# A minibinder against an F5/8 type C domain

The target is an F5/8 type C domain-containing protein from Plasmodiophoridae, possibly represented here by a single domain. Its binding site consists mostly of loops, which face the second and third helices of a 78-residue minibinder. All structures and outcomes here are computed predictions, not measurements.

Target sequence: MQSALSAVVRVQVSSVLNRDTASYGKQHLVDRNDQTCWNSDQGLPQSITVTMSRPVDICGVRIVFQGGFVGSRLQAWVKSCGSDTFALEKEFDAEDRNGPQDFLFDVASVERIKIVFTQSSDFFGRITIYHLDILTSTPPTEPA

Starting binder: QEEKLEKEAEEAFKDLSKEFEELQEAFKKNPSDDFQKMYKQFEKYFTYYYPELKNDKEKINFLKIMRLQAQELLELIQ

In silico complex, binder last:
Amino acid sequence: MQSALSAVVRVQVSSVLNRDTASYGKQHLVDRNDQTCWNSDQGLPQSITVTMSRPVDICGVRIVFQGGFVGSRLQAWVKSCGSDTFALEKEFDAEDRNGPQDFLFDVASVERIKIVFTQSSDFFGRITIYHLDILTSTPPTEPA
Amino acid sequence: QEEKLEKEAEEAFKDLSKEFEELQEAFKKNPSDDFQKMYKQFEKYFTYYYPELKNDKEKINFLKIMRLQAQELLELIQ
Repeated sequence: MQSALSAVVRVQVSSVLNRDTASYGKQHLVDRNDQTCWNSDQGLPQSITVTMSRPVDICGVRIVFQGGFVGSRLQAWVKSCGSDTFALEKEFDAEDRNGPQDFLFDVASVERIKIVFTQSSDFFGRITIYHLDILTSTPPTEPA
Repeated sequence: QEEKLEKEAEEAFKDLSKEFEELQEAFKKNPSDDFQKMYKQFEKYFTYYYPELKNDKEKINFLKIMRLQAQELLELIQ
């Protein structure tokens, strides 16, 4: 599995803690800086929407949460090439811990991904994410 | 530098510990079921997850969020 972050042209989030986008904003999800993060505001659901510059075959997402502020129930919605709407692909439970977690699903020709967090390990519904990656099985230019 | 981050984490921990003492006193005075649940989660995060963090940057981020949560809990009981 490889990162498709090079194909990401837009990231949107549902909220940012205290509206402090400089400190906690969406750019920190994909900046590959483990010292920065997105912090949502309180309340659920929270969401991330990722838009690709071109359709990409997706095999999952990788999320690095802060233990204590984990989106413990999440849905992967995708909008594929030729579709006008998001379709729910899969629901996952996430572990309440630090470190990367992979959420695997297979969808061809994805233009947009929306991750919806419906539960948090935090009582106030806050979610902290240090890194979001989009996982692709790079199609070989030739068979193995 | 690592020394600057360590000092920042120690200062943030000191600040949160002061707020945690306020929450402990509030918990003794306010036995409502909702506050007890929120306090117990806060206590678990501060005493259990914080010591498991591996580096000062993670500690600083965790403590910043925990301080916001502590302040919100204190406002709920006022």

Every substitution is in the binder, and each design is built on and compared with the best design so far.

## The third helix and the target's Arg126

Q: What verdict would you give Ile65Met with Glu72Asp?

A: Very favourable; predicted binding rises sharply, and both are kept. In the third helix, Met65 retains isoleucine's packing on the target's Asn39 and Phe69, and its longer chain also reaches Leu17 and Arg126. Asp72 preserves the salt bridge to Arg126 and adds contact with Phe124. Either substitution could be responsible.

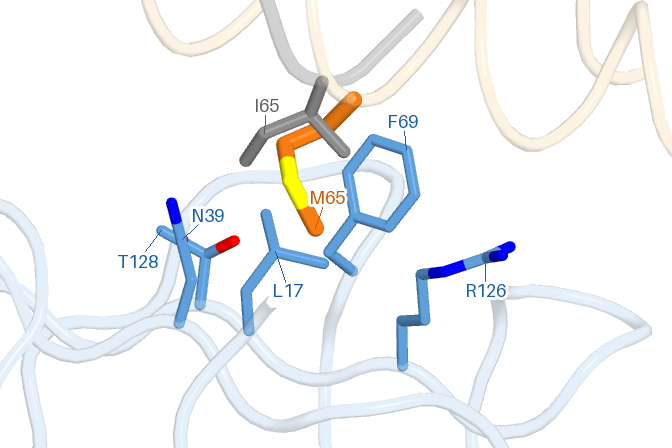
Ile65Met, with the old side chain gray, the new one orange, and target residues including Leu17, Asn39, Phe69 and Arg126 blue. Dashes in these pictures mark polar contacts in a single prediction; the description keeps to bonds found in a majority of the models.

Q: With Leu68Tyr and Gln69Ile, would the binder hold on more firmly?

A: No, far less firmly in the prediction, so both are dropped. Leu68 rests on the target's Leu17 and Arg126, while Gln69 hydrogen-bonds to Asp122 and touches Phe124. The new complex cannot be modelled reliably. Tyrosine's bulk or isoleucine's inability to form that bond may be to blame.

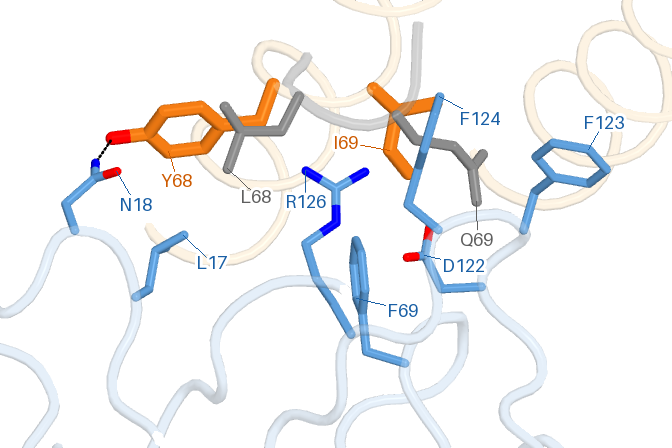
Leu68Tyr and Gln69Ile near the target's Leu17, Asp122, Phe124 and Arg126.

Q: Compared with the best design so far, does Gln69Thr improve binding?

A: Yes, predicted binding improves, and it is carried forward. Threonine keeps the hydrogen bond to the target's Asp122 and the packing on Phe124. A shorter, less flexible polar side chain may make these contacts at lower cost.

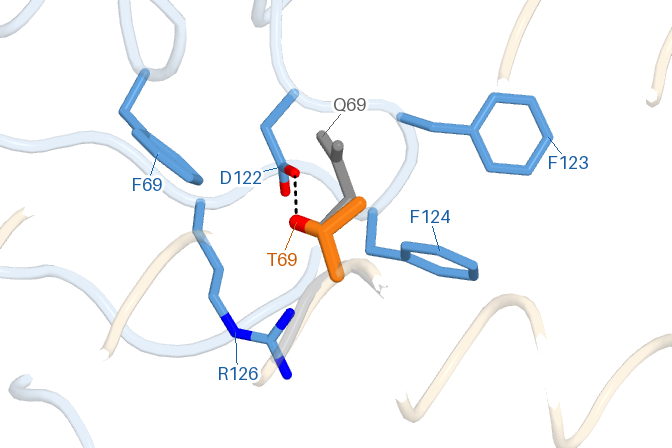
Gln69Thr beside the target's Asp122 and Phe124.

## The connecting loop and the target's Asp34

Q: Would I regret ordering Asp56Leu with Glu58Gln?

A: No, binding is predicted to improve, and both stay. Loop position 56 has no lasting target contact either way. Gln58, in the third helix, still lies against the target's Tyr130 and gains a hydrogen bond to the Asp34 backbone; the binder's Asn55 also bonds to Asp34. Removing negative charge near this aspartate plausibly helps, though neither substitution is tested alone.

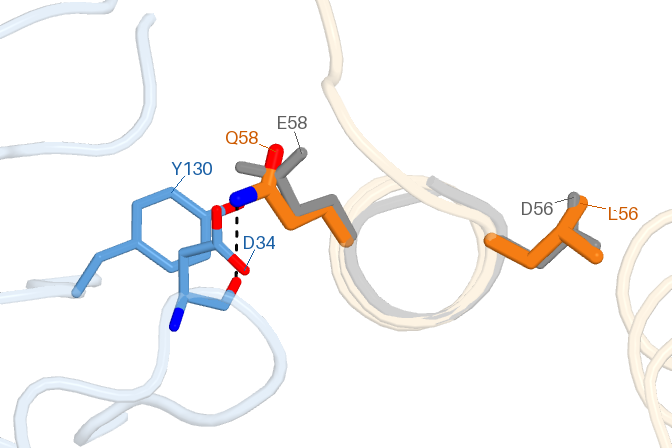
Asp56Leu and Glu58Gln with the target's Asp34 and Tyr130.

Q: Does Asn55Gln reduce binding?

A: No, predicted binding holds, but the substitution is not adopted. The longer amide loses the hydrogen bonds to the target's Asp34 while still touching Gln35. New packing by the binder's Gln41 on the target's Phe123, and by Leu53 on Gln66, may compensate.

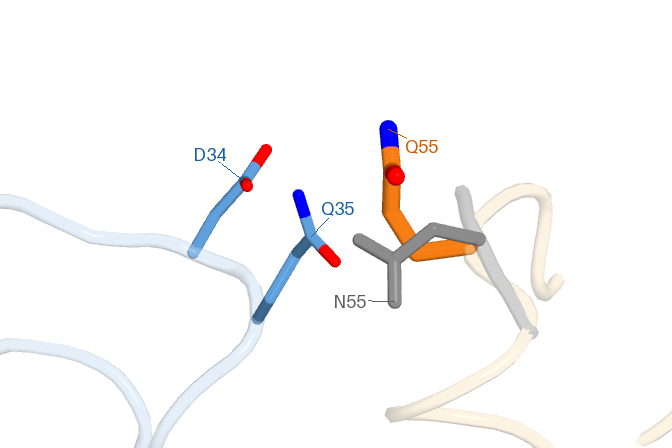
Asn55Gln beside the target's Asp34 and Gln35.

## Around the target's Gly68 and Phe69

Q: With Tyr49Phe and Met66Phe, would the complex be more or less stable?

A: About equally stable in the model; neither is kept. In the second helix, Phe49 covers the target's Gly67, Gly68, Asp96 and Arg97 as tyrosine does, but loses the hydrogen bond to the Asp96 backbone. The binder's Phe66, like methionine, touches the target's Phe69. The hydroxyl appears dispensable.

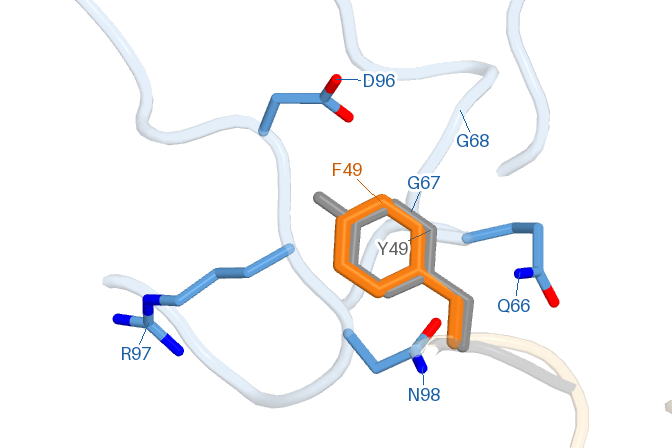
Tyr49Phe with the target's Gly67, Gly68, Asp96 and Arg97.

Q: What is the verdict on Phe62Tyr?

A: Unfavourable; predicted binding goes down, and it is discarded. Both rings pack from the third helix onto the target's Gln66 and Phe69. Elsewhere, the binder's Tyr49 loses its backbone bond to Asn98, and Asn55 leaves Gln35. The added hydroxyl may be awkward to bury, though the contacts do not establish this.

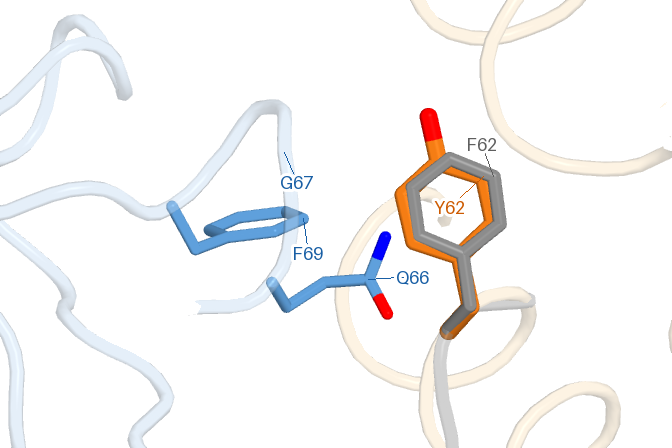
Phe62Tyr against the target's Gln66 and Phe69.

Q: Would Tyr49Ser with Leu76Tyr give a firmer hold?

A: No, the predicted hold is about as firm, so neither stays. Ser49 gives up the ring's contacts, retaining only the backbone bond to the target's Asn98. Near the third helix's end, Leu76 only grazes Phe123 and Phe124, whereas Tyr76 settles on Phe123. The binder's Tyr45 also reaches Gly67. These gains may offset the loss, or the ring may matter little.

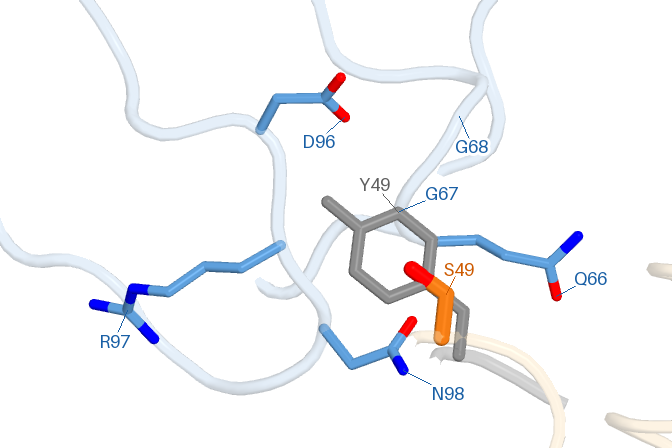
Tyr49Ser near the target's Gly68, Asp96 and Asn98.

Q: Do Tyr49Glu and Gln58Lys improve on the best design so far?

A: No, predicted binding declines, and both are rejected. Glu49 bonds to the target's Asn98 but loses the ring's packing and brings negative charge near Asp96. Lys58 touches Asp34 and Tyr130 without glutamine's hydrogen bond. The binder's Glu52 and Asn55 also lose bonds, to Asn98 and Asp34 respectively. Either substitution could contribute.

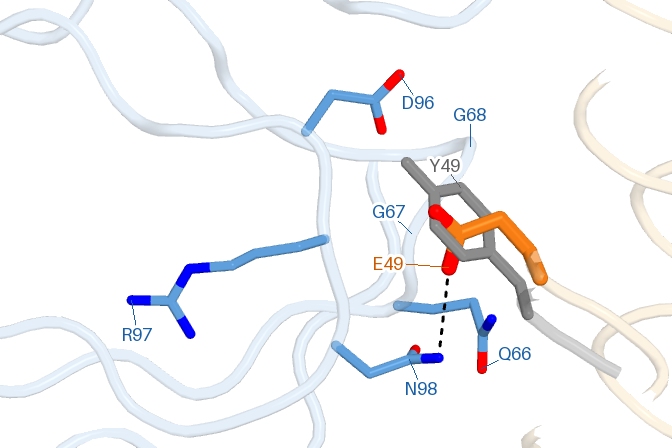
Tyr49Glu near the target's Asp96, Arg97 and Asn98.

## The flanks of the site

Q: Are Gln58Phe and Leu76Tyr substitutions I would regret?

A: Probably; predicted binding is much worse, so both are dropped. Phe58 contacts the target's Asp34, Gln35 and Tyr130, but it cannot hydrogen-bond to Asp34, and the binder's Asn55 loses its bond there too. This time Tyr76 finds no stable contact. Since it was tolerated alongside Ser49, suspicion falls on the bulky ring at this polar edge.

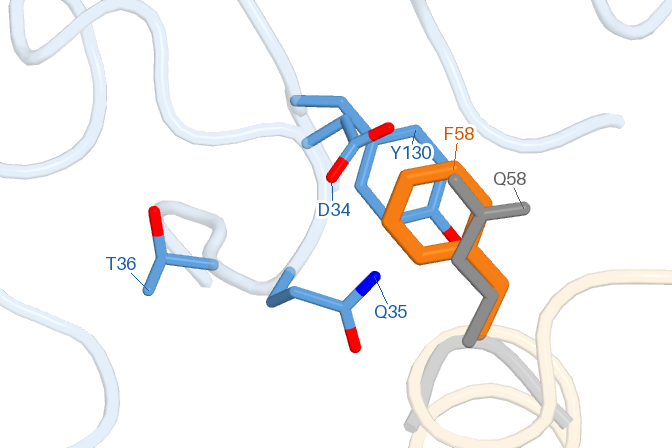
Gln58Phe among the target's Asp34, Gln35 and Tyr130.

Q: Does Asn55Ser with Asp72Glu reduce binding?

A: Yes, in the prediction, and neither is retained. Ser55 loses the bonds to the target's Asp34 and only brushes Gln35. Glu72 keeps the Arg126 salt bridge and Phe124 contact, while the second helix rearranges its bonds around Asp96. Asn55Gln lost the Asp34 bonds without penalty, so glutamate's extra length may matter, but it is not isolated.

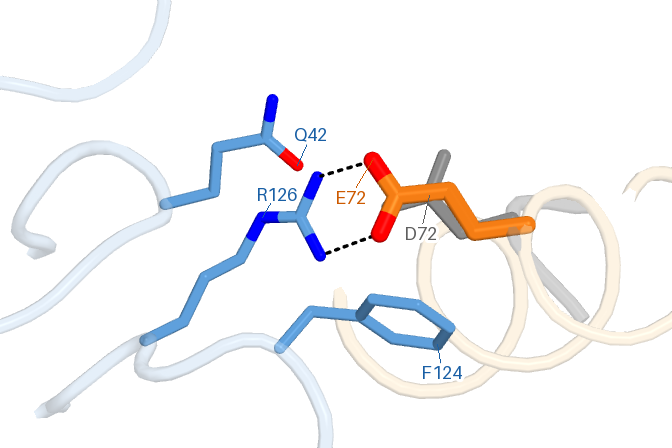
Asp72Glu beside the target's Phe124 and Arg126.

Q: Would Tyr49Phe with Leu53Ile make the complex more or less stable?

A: Predicted stability is about equal, and neither is adopted. Phe49 again preserves the ring's packing, although its hydrogen bonds to the target's Asp96 and Asn98 are gone. In the loop, Leu53 skims Gln66, Asn98 and Tyr130, and isoleucine skims only Gln66, so little appears to be at stake.

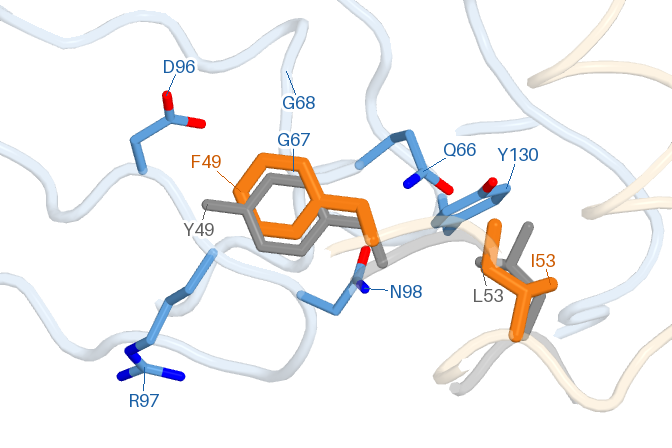
Tyr49Phe and Leu53Ile near the target's Gln66, Gly68, Asp96 and Asn98.

Q: How would you rate Gln58Arg with Asp72Phe?

A: Very unfavourable; predicted binding falls steeply, and both are discarded. Arg58 keeps the bond to the target's Asp34 backbone and the Tyr130 contact. Phe72 touches Phe124 but cannot form the salt bridge, and the binder's Leu68 also leaves Arg126. Losing the charge pair is a likely cause, though arginine may contribute.

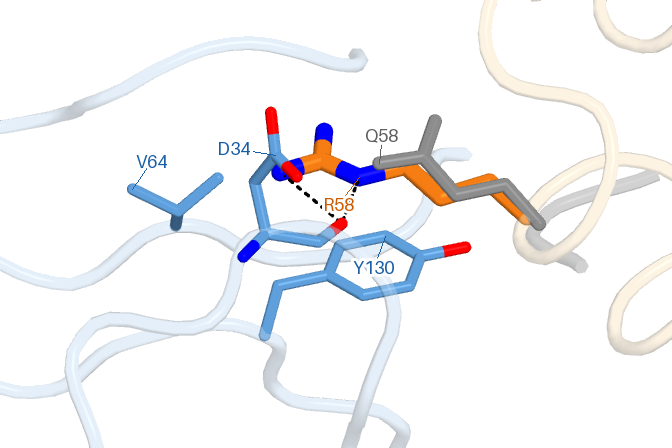
Gln58Arg with the target's Asp34 and Tyr130.

Q: Would the binder grip more firmly with Asn61Trp and Asp72Ile?

A: No, the modelled grip is far weaker, so neither stays. In the third helix, Trp61 trades a hydrogen bond to the target's Asn39 for packing on Tyr24, Asn39, Gln66, Phe69 and Thr128. Ile72 touches Phe124 but forfeits the Arg126 salt bridge. The extra packing apparently cannot repay the lost polar pairings, and tryptophan may itself crowd the interface.

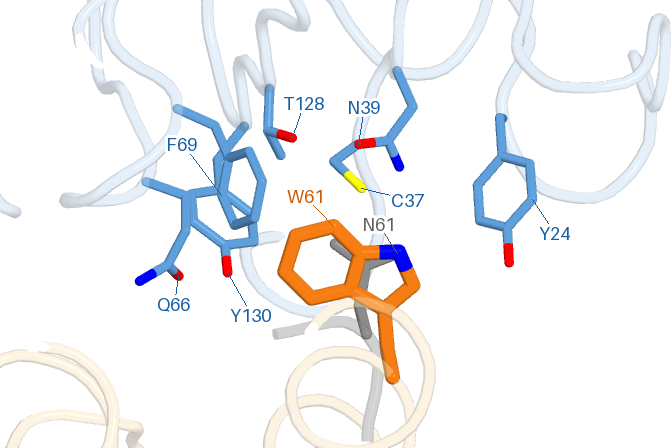
Asn61Trp among the target's Tyr24, Asn39, Gln66, Phe69 and Thr128.

## Along the rim

Q: Does Glu52His improve on the best design so far?

A: No, predicted binding is on a par, and it is not kept. At the end of the second helix, histidine loses glutamate's hydrogen bond to the target's Asn98 and finds no lasting replacement. That bond seems to contribute little.

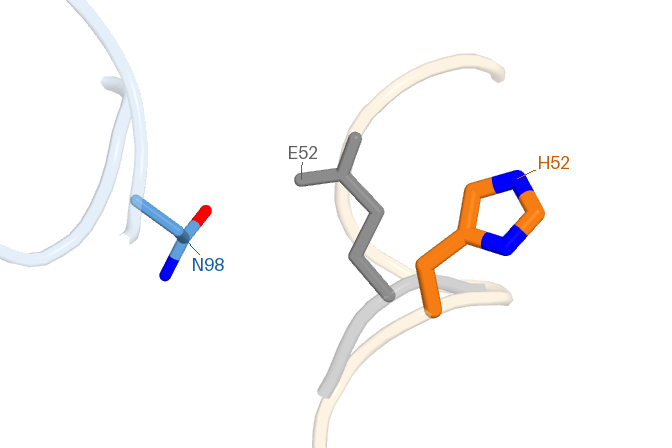
Glu52His near the target's Asn98.

Q: Would I regret ordering Leu68Thr?

A: Not really; predicted binding is unchanged, though leucine stays. The smaller threonine still touches the target's Arg126 but no longer reaches Leu17, suggesting that this hydrophobic contact is optional.

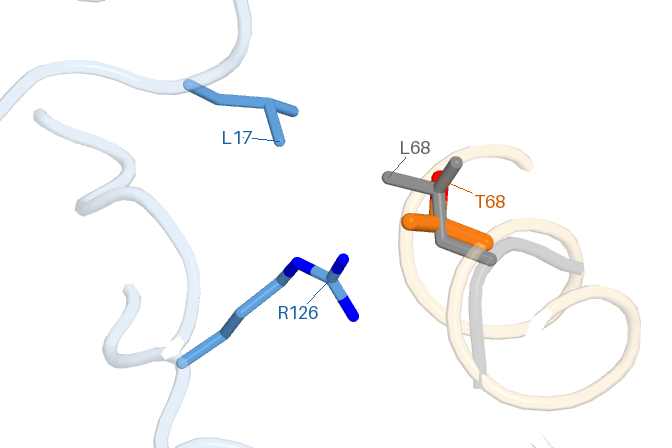
Leu68Thr with the target's Leu17 and Arg126.

Q: Does Phe42Leu reduce binding?

A: No, predicted binding increases, and it is kept. In the second helix, Phe42 has no sustained target contact, whereas leucine packs on the target's Phe123. The binder's Gln41 also meets Phe123, Tyr45 packs on Ser121, and Tyr49 gains a bond to Asp96 while losing one to Asn98. The smaller side chain may let the helix sit closer.

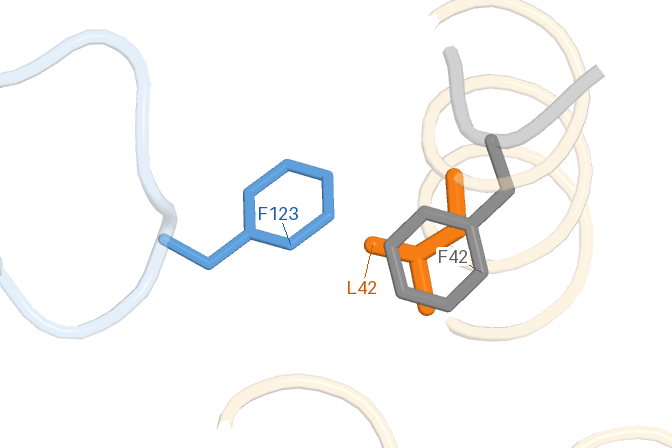
Phe42Leu beside the target's Phe123.

## The interface as a whole

The best design overall carries Phe42Leu, Asp56Leu, Glu58Gln, Ile65Met, Gln69Thr and Glu72Asp. It is predicted to bind far better than the starting design, with a confidently modelled interface.

Final binder: QEEKLEKEAEEAFKDLSKEFEELQEAFKKNPSDDFQKMYKQLEKYFTYYYPELKNLKQKINFLKMMRLTAQDLLELIQ

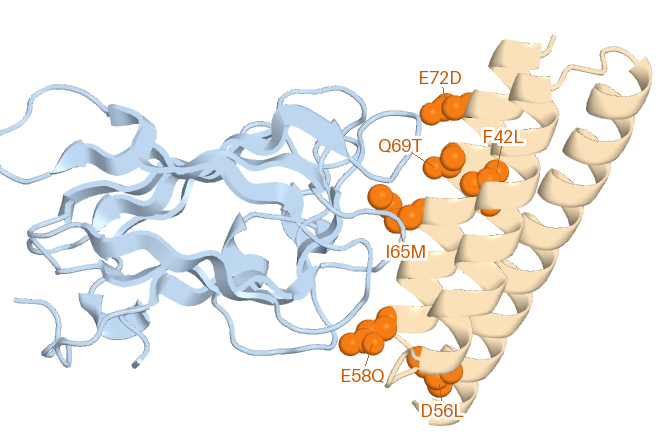
The final complex, with the target pale blue, the binder pale orange and the substituted side chains as orange spheres.

The predictions favor hydrophobic cover for the target's aromatic residues: binder Phe62 and Met65 on Phe69, Met38 and Leu42 on Phe123, and Leu73 on Phe124. The binder's Tyr45 and Tyr49 lie over the target's Gly68 and Asp96, although position 49 tolerates phenylalanine, and serine when paired with Tyr76.

Around this packing, they favor compact polar partners: binder Asp72 for the target's Arg126, Thr69 for Asp122, Asn61 for Asn39, and neutral Gln58 for the Asp34 backbone. Binder positions 52, 53 and 55 accept some change, as does 68 when made smaller.

The predictions disfavor tyrosine at binder position 62. They also caution against hydrophobic residues at 69 or 72, aromatic or positive residues at 58, glutamate at 49, tryptophan at 61 and tyrosine at 68, although each of these was tested only alongside another substitution.